Designing a minibinder against Pseudovibrio protoporphyrinogen IX dehydrogenase

This site on protoporphyrinogen IX dehydrogenase [quinone] from Pseudovibrio poses a mixed chemical problem. A helix rich in nonpolar side chains lies beside loops that present aromatic rings, positive charges and exposed backbone. A binder must cover greasy surface while compensating polar groups for the water it displaces. All structures and binding outcomes here are computed, and none is measured.

Target sequence: MKHYLGYASHDGQTQKIIDKIANTLEHKGHNVVLLPLVTGEEPLPRDLSVARIVIGAPIRYGFHLRPARVFIRRNLDDLNHAQTSFFSVNLTARKPGKDTPENNEYLRKFLTKSKFQPKHTAVFAGALNYPNYKPWDRLMIQLIMKMTNGPTDPKRSTEFTNWTAVQDFAISLSP

Starting binder, 71 residues: MRELKLLLAALEGKAKDPDVDDDERANLKKNARATRRFIRENKHNLTPEKAKKHFEYIEEQLGLDPDDSSQ

Modelled complex:
Amino acid sequence: MKHYLGYASHDGQTQKIIDKIANTLEHKGHNVVLLPLVTGEEPLPRDLSVARIVIGAPIRYGFHLRPARVFIRRNLDDLNHAQTSFFSVNLTARKPGKDTPENNEYLRKFLTKSKFQPKHTAVFAGALNYPNYKPWDRLMIQLIMKMTNGPTDPKRSTEFTNWTAVQDFAISLSP
Amino acid sequence: MRELKLLLAALEGKAKDPDVDDDERANLKKNARATRRFIRENKHNLTPEKAKKHFEYIEEQLGLDPDDSSQ
């Protein structure tokens, strides 16, 4: 089965998650086509009647990245009629009870507001990569982590992603 | 209190970043205003528990994702 993996990311954790999904599907004998979403105006694949599509995006400042939002909005009806899956990457999913679609407020609000109806959804925790952050983002994240007893070392990276959950999601995409 | 003032500075500073789109900027500005109000209202009665709750509130409002938040 052919799978398109659409994603909004710039060499970050969302892309690593996409790569894991791709590898899992390929090991099961599926064909994978990566679809990086840079503007959201990328063409929708024309063969979705005989293929499946996954869209993944992180949350930034309360919103999934704009390329993912634009792509979904422009192609809403076609995606709702296709075999479409979606995953959200956000730091709150590191918390117990926030790692399911039902309990993650960002995913719930997005699906309700956009009227996007994917067949499968998931939420994954991302990572803290302090060395890569701009100064204001680093300060903001460090302060939040300090006050919530999370990692604060500006020279370290911390990964919260549950890779078993990512692999299980990928397997579910093509039973 | 020092952490709250730094948070406000970070929210205001990030709201001026040209990389941020209009929806994100509006949310950053909204939360900067909420933080400024919180600081003013708790100037003389701040507790660690109140401060922590405000940081948790801001985390929930922004959903900071390290993947692309500063790149």

The binder meets the target with three helices, the loop after helix 1 and a C-terminal tail. Each trial applies one or more swaps to the running best, initially this starting design.

1. The swaps are G13N/L64T/P66I. Binder Gly13, in helix 1, grazes target Trp136. In the tail, Leu64 rests against target Tyr61, Met140 and Ile141, and Pro66 against target Tyr133. Incorporating these swaps is predicted to boost affinity, and all three are carried forward. Asn13 now lies against Trp136, Thr64 keeps only Ile141, and Ile66 has no steady partner. Covering the tryptophan may help, but the effects cannot be separated.

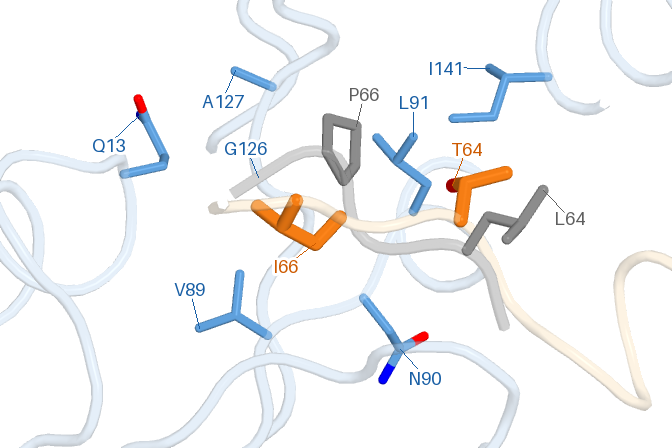
P66I and L64T near target Val89, Leu91 and Ile141, with old side chains gray, new ones orange and target residues blue. These views use one predicted model apiece and draw its polar contacts as dashes; some don't hold up in repeat predictions, and the text doesn't count them.

2. I66P/D67S/S69E alters the binder's tail. Ile66 has no stable contact, Asp67 hydrogen-bonds to target Ser9, Thr14 and the backbone of Gly12 through Thr14, and Ser69 bonds to the target's His10 backbone. Binding after these swaps is predicted to be reduced, so they are dropped. Pro66 meets target Tyr133 and Ile141, but Ser67 and Glu69 retain none of the old bonds. Losing the carboxylate's network at position 67 is the likeliest cause.

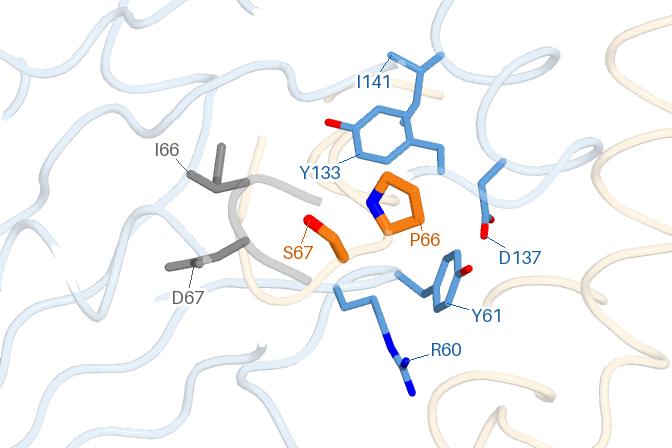
D67S and I66P near target Tyr61, Tyr133 and Ile141, with the old binder laid onto the new pose.

3. L62T changes binder helix 3, where Leu62 touches target Tyr61 and Met140 and makes backbone hydrogen bonds to target Tyr61, Gly62 and Tyr106. With L62T in place, modelled binding is weaker than for the running best, and leucine stays. Threonine preserves the hydrogen bonds but loses both packing contacts, suggesting that it is too short and polar to fill this space.

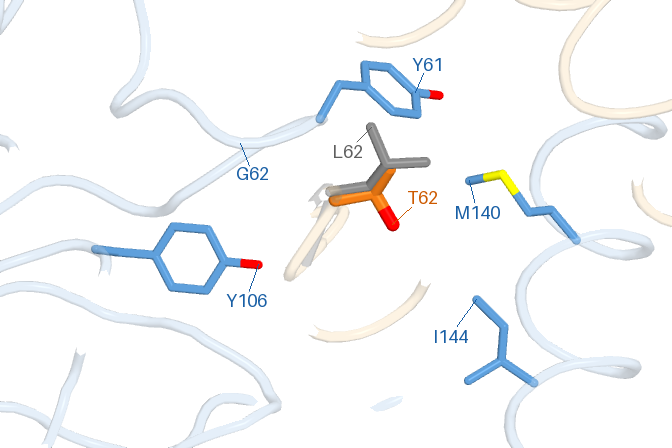
L62T among target Tyr61, Gly62, Tyr106 and Met140.

4. The swaps are L6R/E59Q/D65Y. Binder Leu6 sits against target Leu143, Glu59 in helix 3 forms salt bridges with target Arg94 and Lys95, and Asp65 skims target Ile59 and Ala127. The set is predicted to be a large setback and is discarded. Arg6 hardly reaches Leu143, Gln59 trades the salt bridges for a hydrogen bond to Arg94, and Tyr65 finds no lasting partner. Charge beside a nonpolar patch and unused aromatic bulk may both contribute.

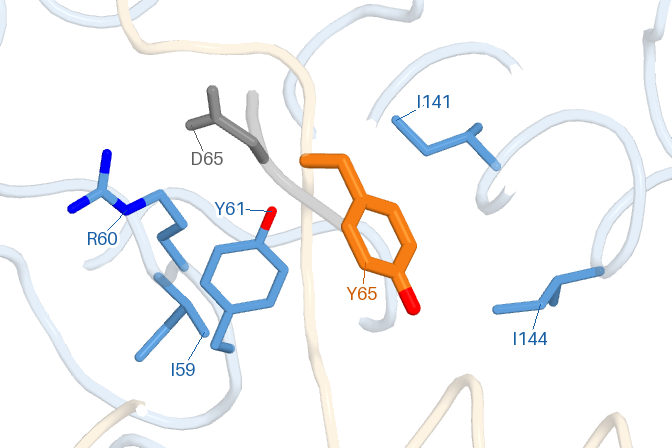
D65Y near target Ile59, Arg60 and Tyr61.

5. L6K/D19F/N27D replaces binder Leu6, which touches target Leu143; loop residue Asp19, which pairs with target Lys134; and Asn27 of helix 2, which hydrogen-bonds to the target's Tyr61 backbone. Incorporating them is expected to reduce affinity sharply, so the running best stands. Lys6 still touches Leu143, but the hydrogen bond disappears, as do the Lys134 salt bridges from binder positions 19 and 17. These losses plausibly matter: aspartate cannot donate a hydrogen bond as asparagine does.

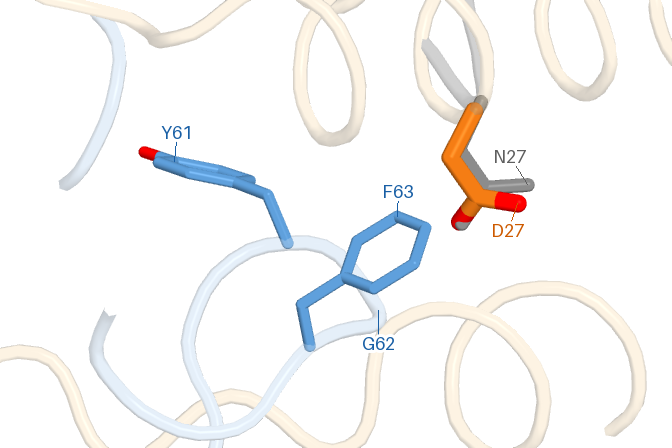
N27D beside target Tyr61, Gly62 and Phe63.

6. The swaps are N13G/E59D/T64V. Binder Asn13 contacts target Trp136 and Thr64 contacts target Ile141, while Glu59 touches target Thr92 and Ile144 alongside its salt bridges. Binding after this change is reduced in the prediction, and the set is dropped. Gly13 only grazes Trp136, Asp59 keeps the salt bridges but leaves Thr92, and Val64 adds target Tyr61. Uncovering Trp136 would fit trial 1, although neither trial isolates that effect.

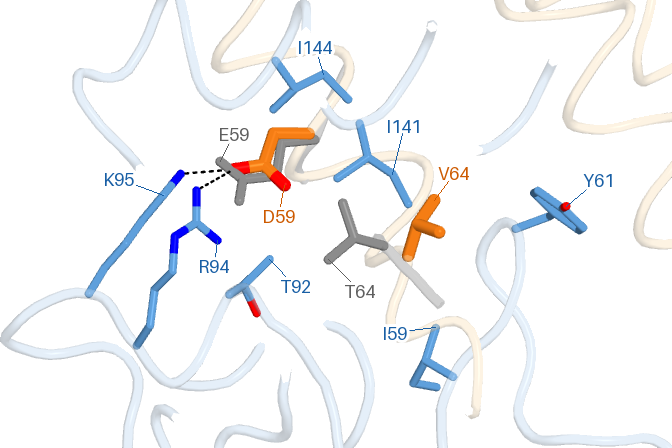
E59D and T64V near target Tyr61, Arg94, Lys95 and Ile141.

7. L11V/E24D/K52Y alters each binder helix. Leu11 brushes target Met140, Glu24 pairs with target Arg60 and touches Tyr61, and Lys52 brushes target Met147 and Asn149. With these swaps in place, predicted binding is far weaker than for the running best, and none is kept. Val11 settles against Met140 and Tyr52 against target Met147 and Thr148, but Asp24 loses the salt bridge. The shorter acid probably cannot reach Arg60, though the other swaps may also cost something.

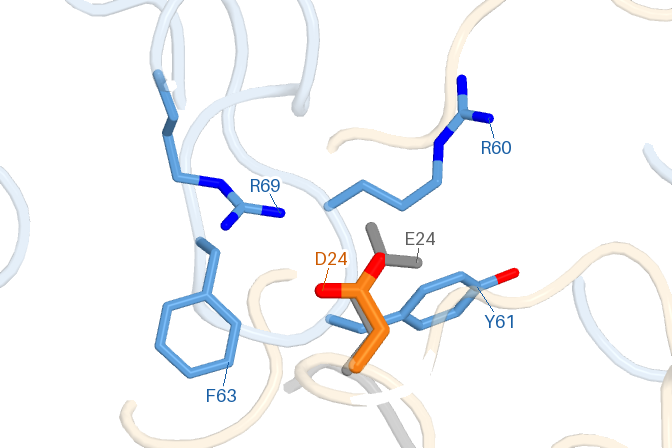
E24D among target Arg60, Tyr61, Phe63 and Arg69.

8. D23M changes binder helix 2, where Asp23 lies against target Phe63 and pairs with target Arg69. The swap is predicted to be a wash, so aspartate stays. Met23 keeps the ring contact and gives up the salt bridge, while binder Thr64 gains target Ile144 and Met145. The bridge may be worth little, or gains elsewhere may offset it.

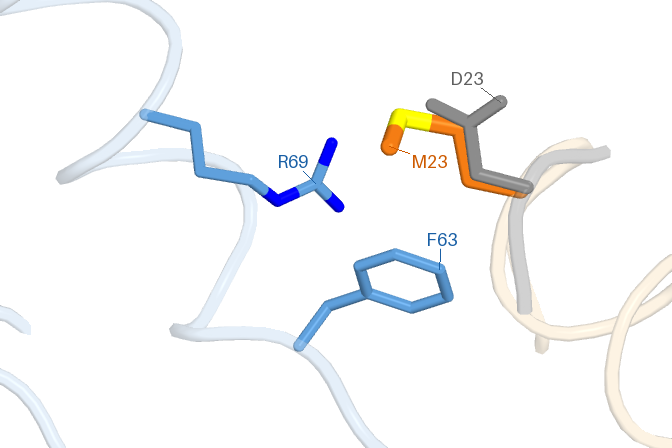
D23M beside target Phe63 and Arg69.

9. The swaps are D23K/Q61V/L62W. Binder Asp23 pairs with target Arg69, Gln61 makes only glancing contacts, and Leu62 holds target Tyr61 through both side chain and backbone. Incorporating the set is predicted to reduce affinity greatly, and it is rejected. Lys23 puts a positive charge near Arg69, and Val61 remains peripheral. Trp62 still touches target Tyr61 and Met140 but loses the backbone bonds to Tyr61 and Tyr106. Repulsion and a backbone displaced by the large ring are both plausible causes.

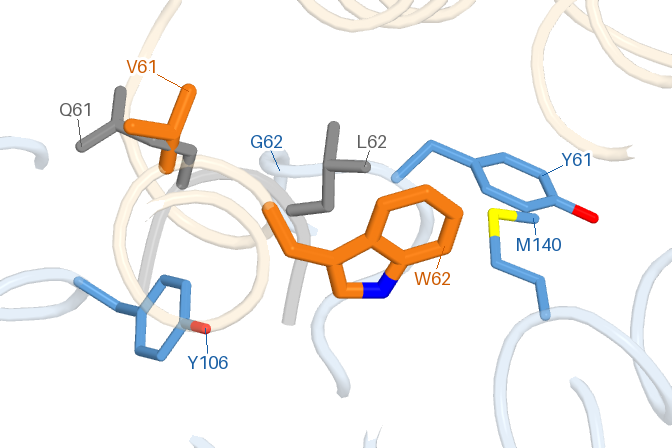
L62W and Q61V among target Tyr61, Gly62, Tyr106 and Met140.

10. D19W/L28Y/S69H replaces binder Asp19, paired with target Lys134; Leu28 of helix 2, against target Tyr61; and Ser69, bonded to target His10. Computed binding after these swaps is much reduced, leaving the running best unchanged. Tyr28 adds target Met140, but Trp19 has no steady partner and His69 scarcely meets His10. As in trial 5, both loop salt bridges to Lys134 vanish, which may account for part of the loss.

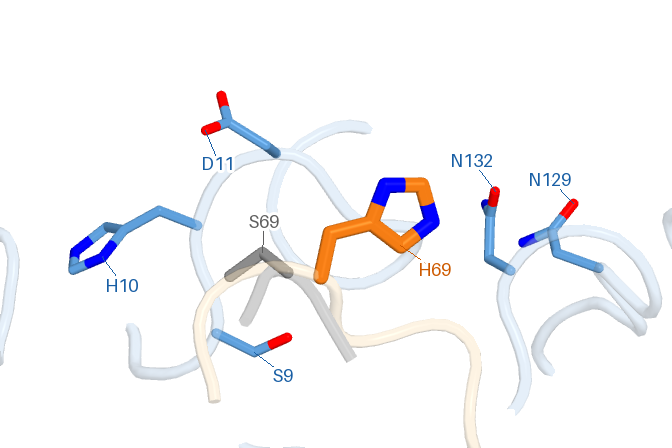
S69H near target Ser9, His10 and Asp11.

11. D67E lengthens a binder tail acid by one methylene. Asp67 hydrogen-bonds to target Ser9, Thr14 and nearby backbone, and touches target Gly12 and Pro58. With D67E in place, predicted binding is stronger than for the running best, and the swap is carried forward. Glu67 keeps most of those bonds and adds packing against target Ser9 and Gln13, while binder Thr64 gains target Ile144 and Met145. The extra reach probably lets the tail settle while its carboxylate stays anchored.

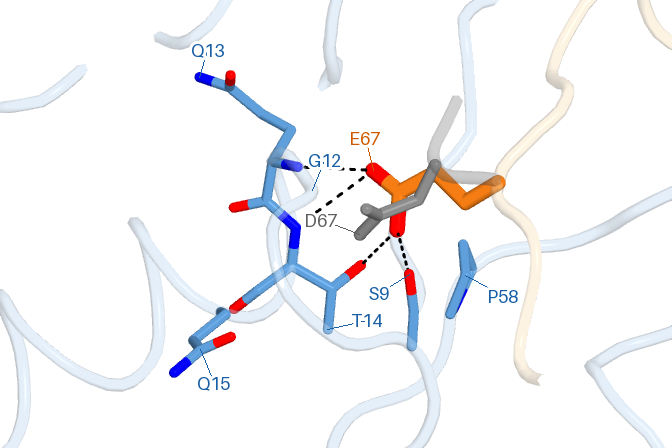
D67E among target Ser9, Gly12, Gln13, Thr14 and Pro58.

12. The swaps are D17W/S69L/Q71H. Binder Asp17 forms a salt bridge with target Lys134, while tail residues Ser69 and Gln71 lightly touch the region around target His10. The prediction is a major setback, and the set is dropped. Trp17 exchanges the salt bridge for contact with target Trp136, and neither new tail residue engages steadily. The aromatic contact may be a poor substitute for the charge pair.

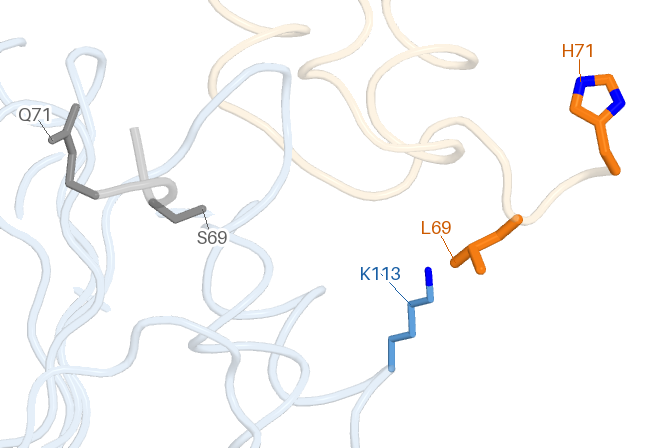
S69L and Q71H with target Lys113, the old binder laid onto the new pose.

13. N13Y puts an aromatic ring in binder helix 1, where Asn13 rests against target Trp136. Incorporating N13Y is expected to reduce affinity sharply, so asparagine stays. Tyr13 still touches Trp136, but binder Ala10 shifts from target Met140 to Trp136, and binder Asp17 loses target Lys134. The bulky ring may nudge the helix out of position, although the contacts do not fully explain so large a loss.

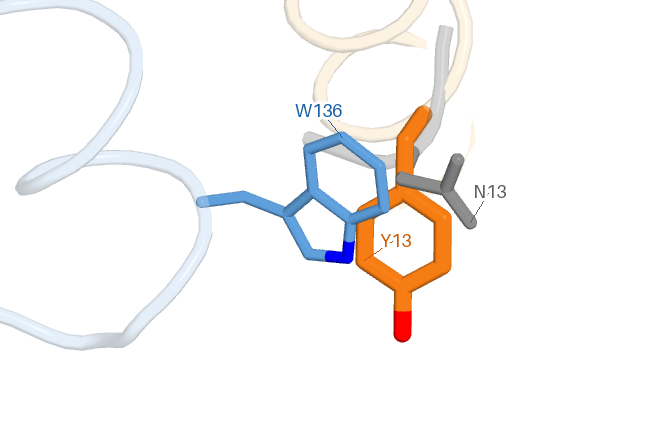
N13Y beside target Trp136.

14. The swaps are A9M/E59D/D68Y. Binder Ala9, in helix 1, grazes target Trp136, Glu59 pairs with target Arg94 and Lys95, and tail residue Asp68 skims target Ser9, His10 and Arg60. Binding after these swaps is predicted to improve, and all three are carried forward. Met9 lies against Trp136, while Asp59 loses its salt bridges. Tyr68 packs against target Tyr133 and Lys134 and hydrogen-bonds to target Asp137 and the backbones of His10 and Lys134. The methionine and tyrosine probably supply the gain, though neither is tested alone.

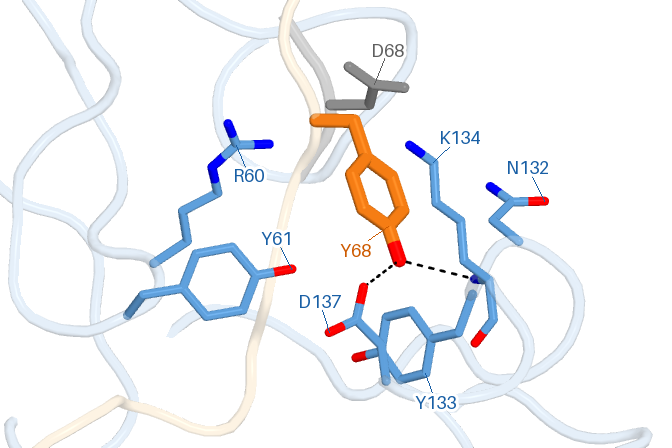
D68Y near target Tyr133, Lys134 and Asp137.

15. M9L/G63M/Y68W replaces binder Met9, against target Trp136; Gly63, whose backbone bonds to target Tyr106; and Tyr68, bonded to target His10, Lys134 and Asp137. With these swaps in place, modelled binding is far weaker than for the running best, and they are discarded. Leu9 keeps Trp136 and Met63 gains packing around target Asn90, but Trp68 touches only target Asn132. Loss of the tyrosine's bonds is a likely cause. Replacing glycine may also strain the backbone, since binder Leu62 loses its bond to target Tyr61.

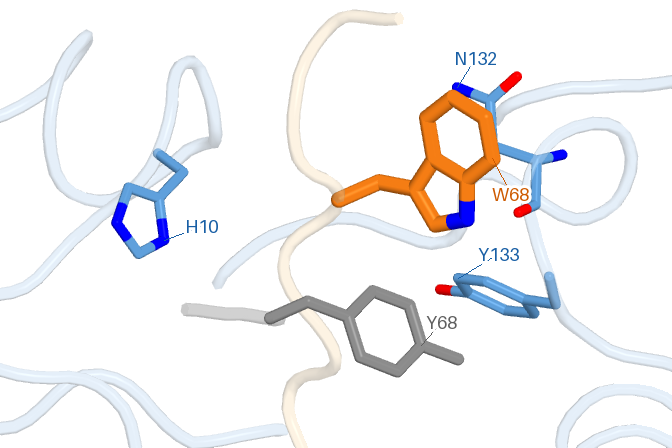
Y68W near target His10, Asn132 and Tyr133, with the old binder laid onto the new pose.

16. E3K/D21H/E67N removes three binder acids. Glu3 in helix 1 pairs with target Lys146, loop residue Asp21 pairs with target Arg69, and Glu67 bonds to target Ser9, Gln13 and Thr14. The set is predicted to be a severe setback and is not kept. Lys3 and His21 retain packing but lose their salt bridges, and Asn67 makes only faint contacts. The failed tail anchor echoes trial 2, though all three lost charges may contribute.

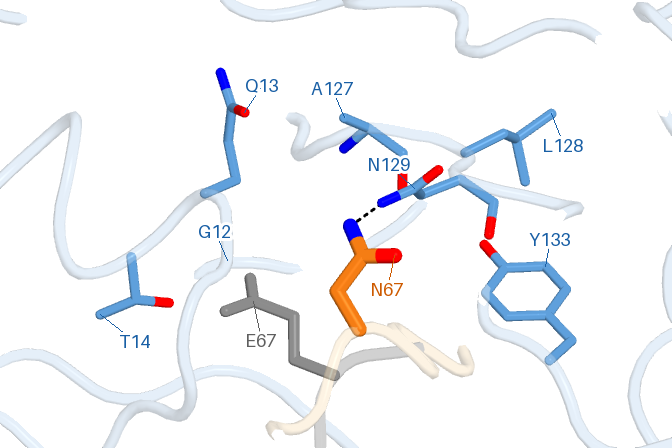
E67N near target Gly12, Gln13, Thr14 and Asn129.

17. T64V/E67D/Y68D alters the binder's tail. Thr64 touches target Ile141, Ile144 and Met145 and has a backbone hydrogen bond with target Tyr133. Glu67 bonds around target Thr14, and Tyr68 links target His10, Lys134 and Asp137. Incorporating these swaps is predicted to reduce affinity greatly, so they are dropped. Val64 loses Tyr133 and Met145, Asp67 keeps its hydrogen bonds with less packing, and Asp68 merely brushes His10. Removing the tyrosine and shortening the acid probably both hurt.

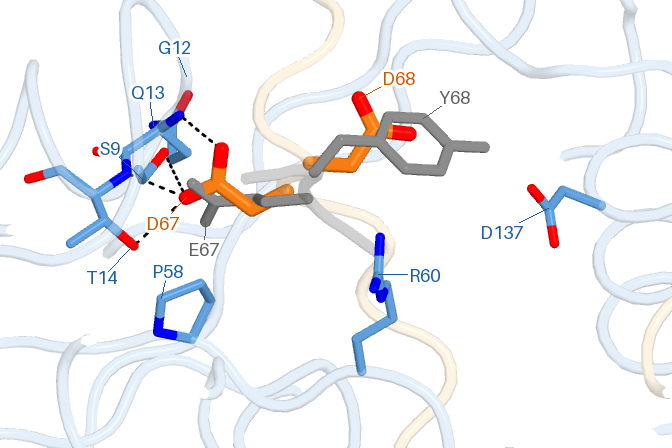
E67D and Y68D near target Ser9, Thr14, Arg60 and Asp137.

The best design overall comes from trial 14. It carries A9M/G13N/E59D/L64T/P66I/D67E/D68Y and is predicted to bind far better than the start, with a confidently modelled interface.

Final sequence: MRELKLLLMALENKAKDPDVDDDERANLKKNARATRRFIRENKHNLTPEKAKKHFEYIDEQLGTDIEYSSQ

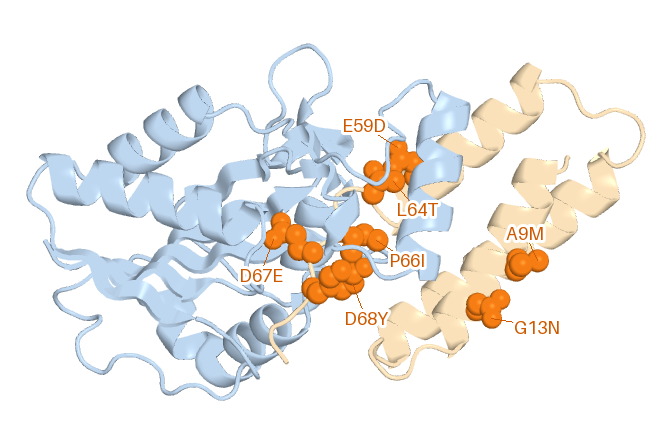
The final complex, with the target pale blue, the binder pale orange and side chains that differ from the start as orange spheres.

The predictions favor a binder with a well-anchored tail. Binder position 67 calls for a carboxylate to meet target Ser9, Gln13 and Thr14, with glutamate preferred to aspartate in a direct comparison. Tyrosine suits position 68, offering both a ring and a hydroxyl near target Tyr133, Lys134 and Asp137, although that evidence comes from combined swaps.

Along the nonpolar surface, fit appears to count for more than bulk. The favored binder has Leu62 against target Tyr61 and Met140, Met9 and Asn13 against target Trp136, and Leu6 and the untested Phe55 against target Leu143. Around them, binder Glu3 pairs with target Lys146, Asp17 and Asp19 with target Lys134, Asp21 with target Arg69, and Glu24 with target Arg60. Salt bridges from binder positions 23 and 59 appear dispensable.

The predictions argue most directly against tyrosine at binder position 13 and threonine at 62. Combined swaps also caution against aromatic replacements for the loop acids, positive charges facing the target's basic residues, and a neutral side chain at position 67.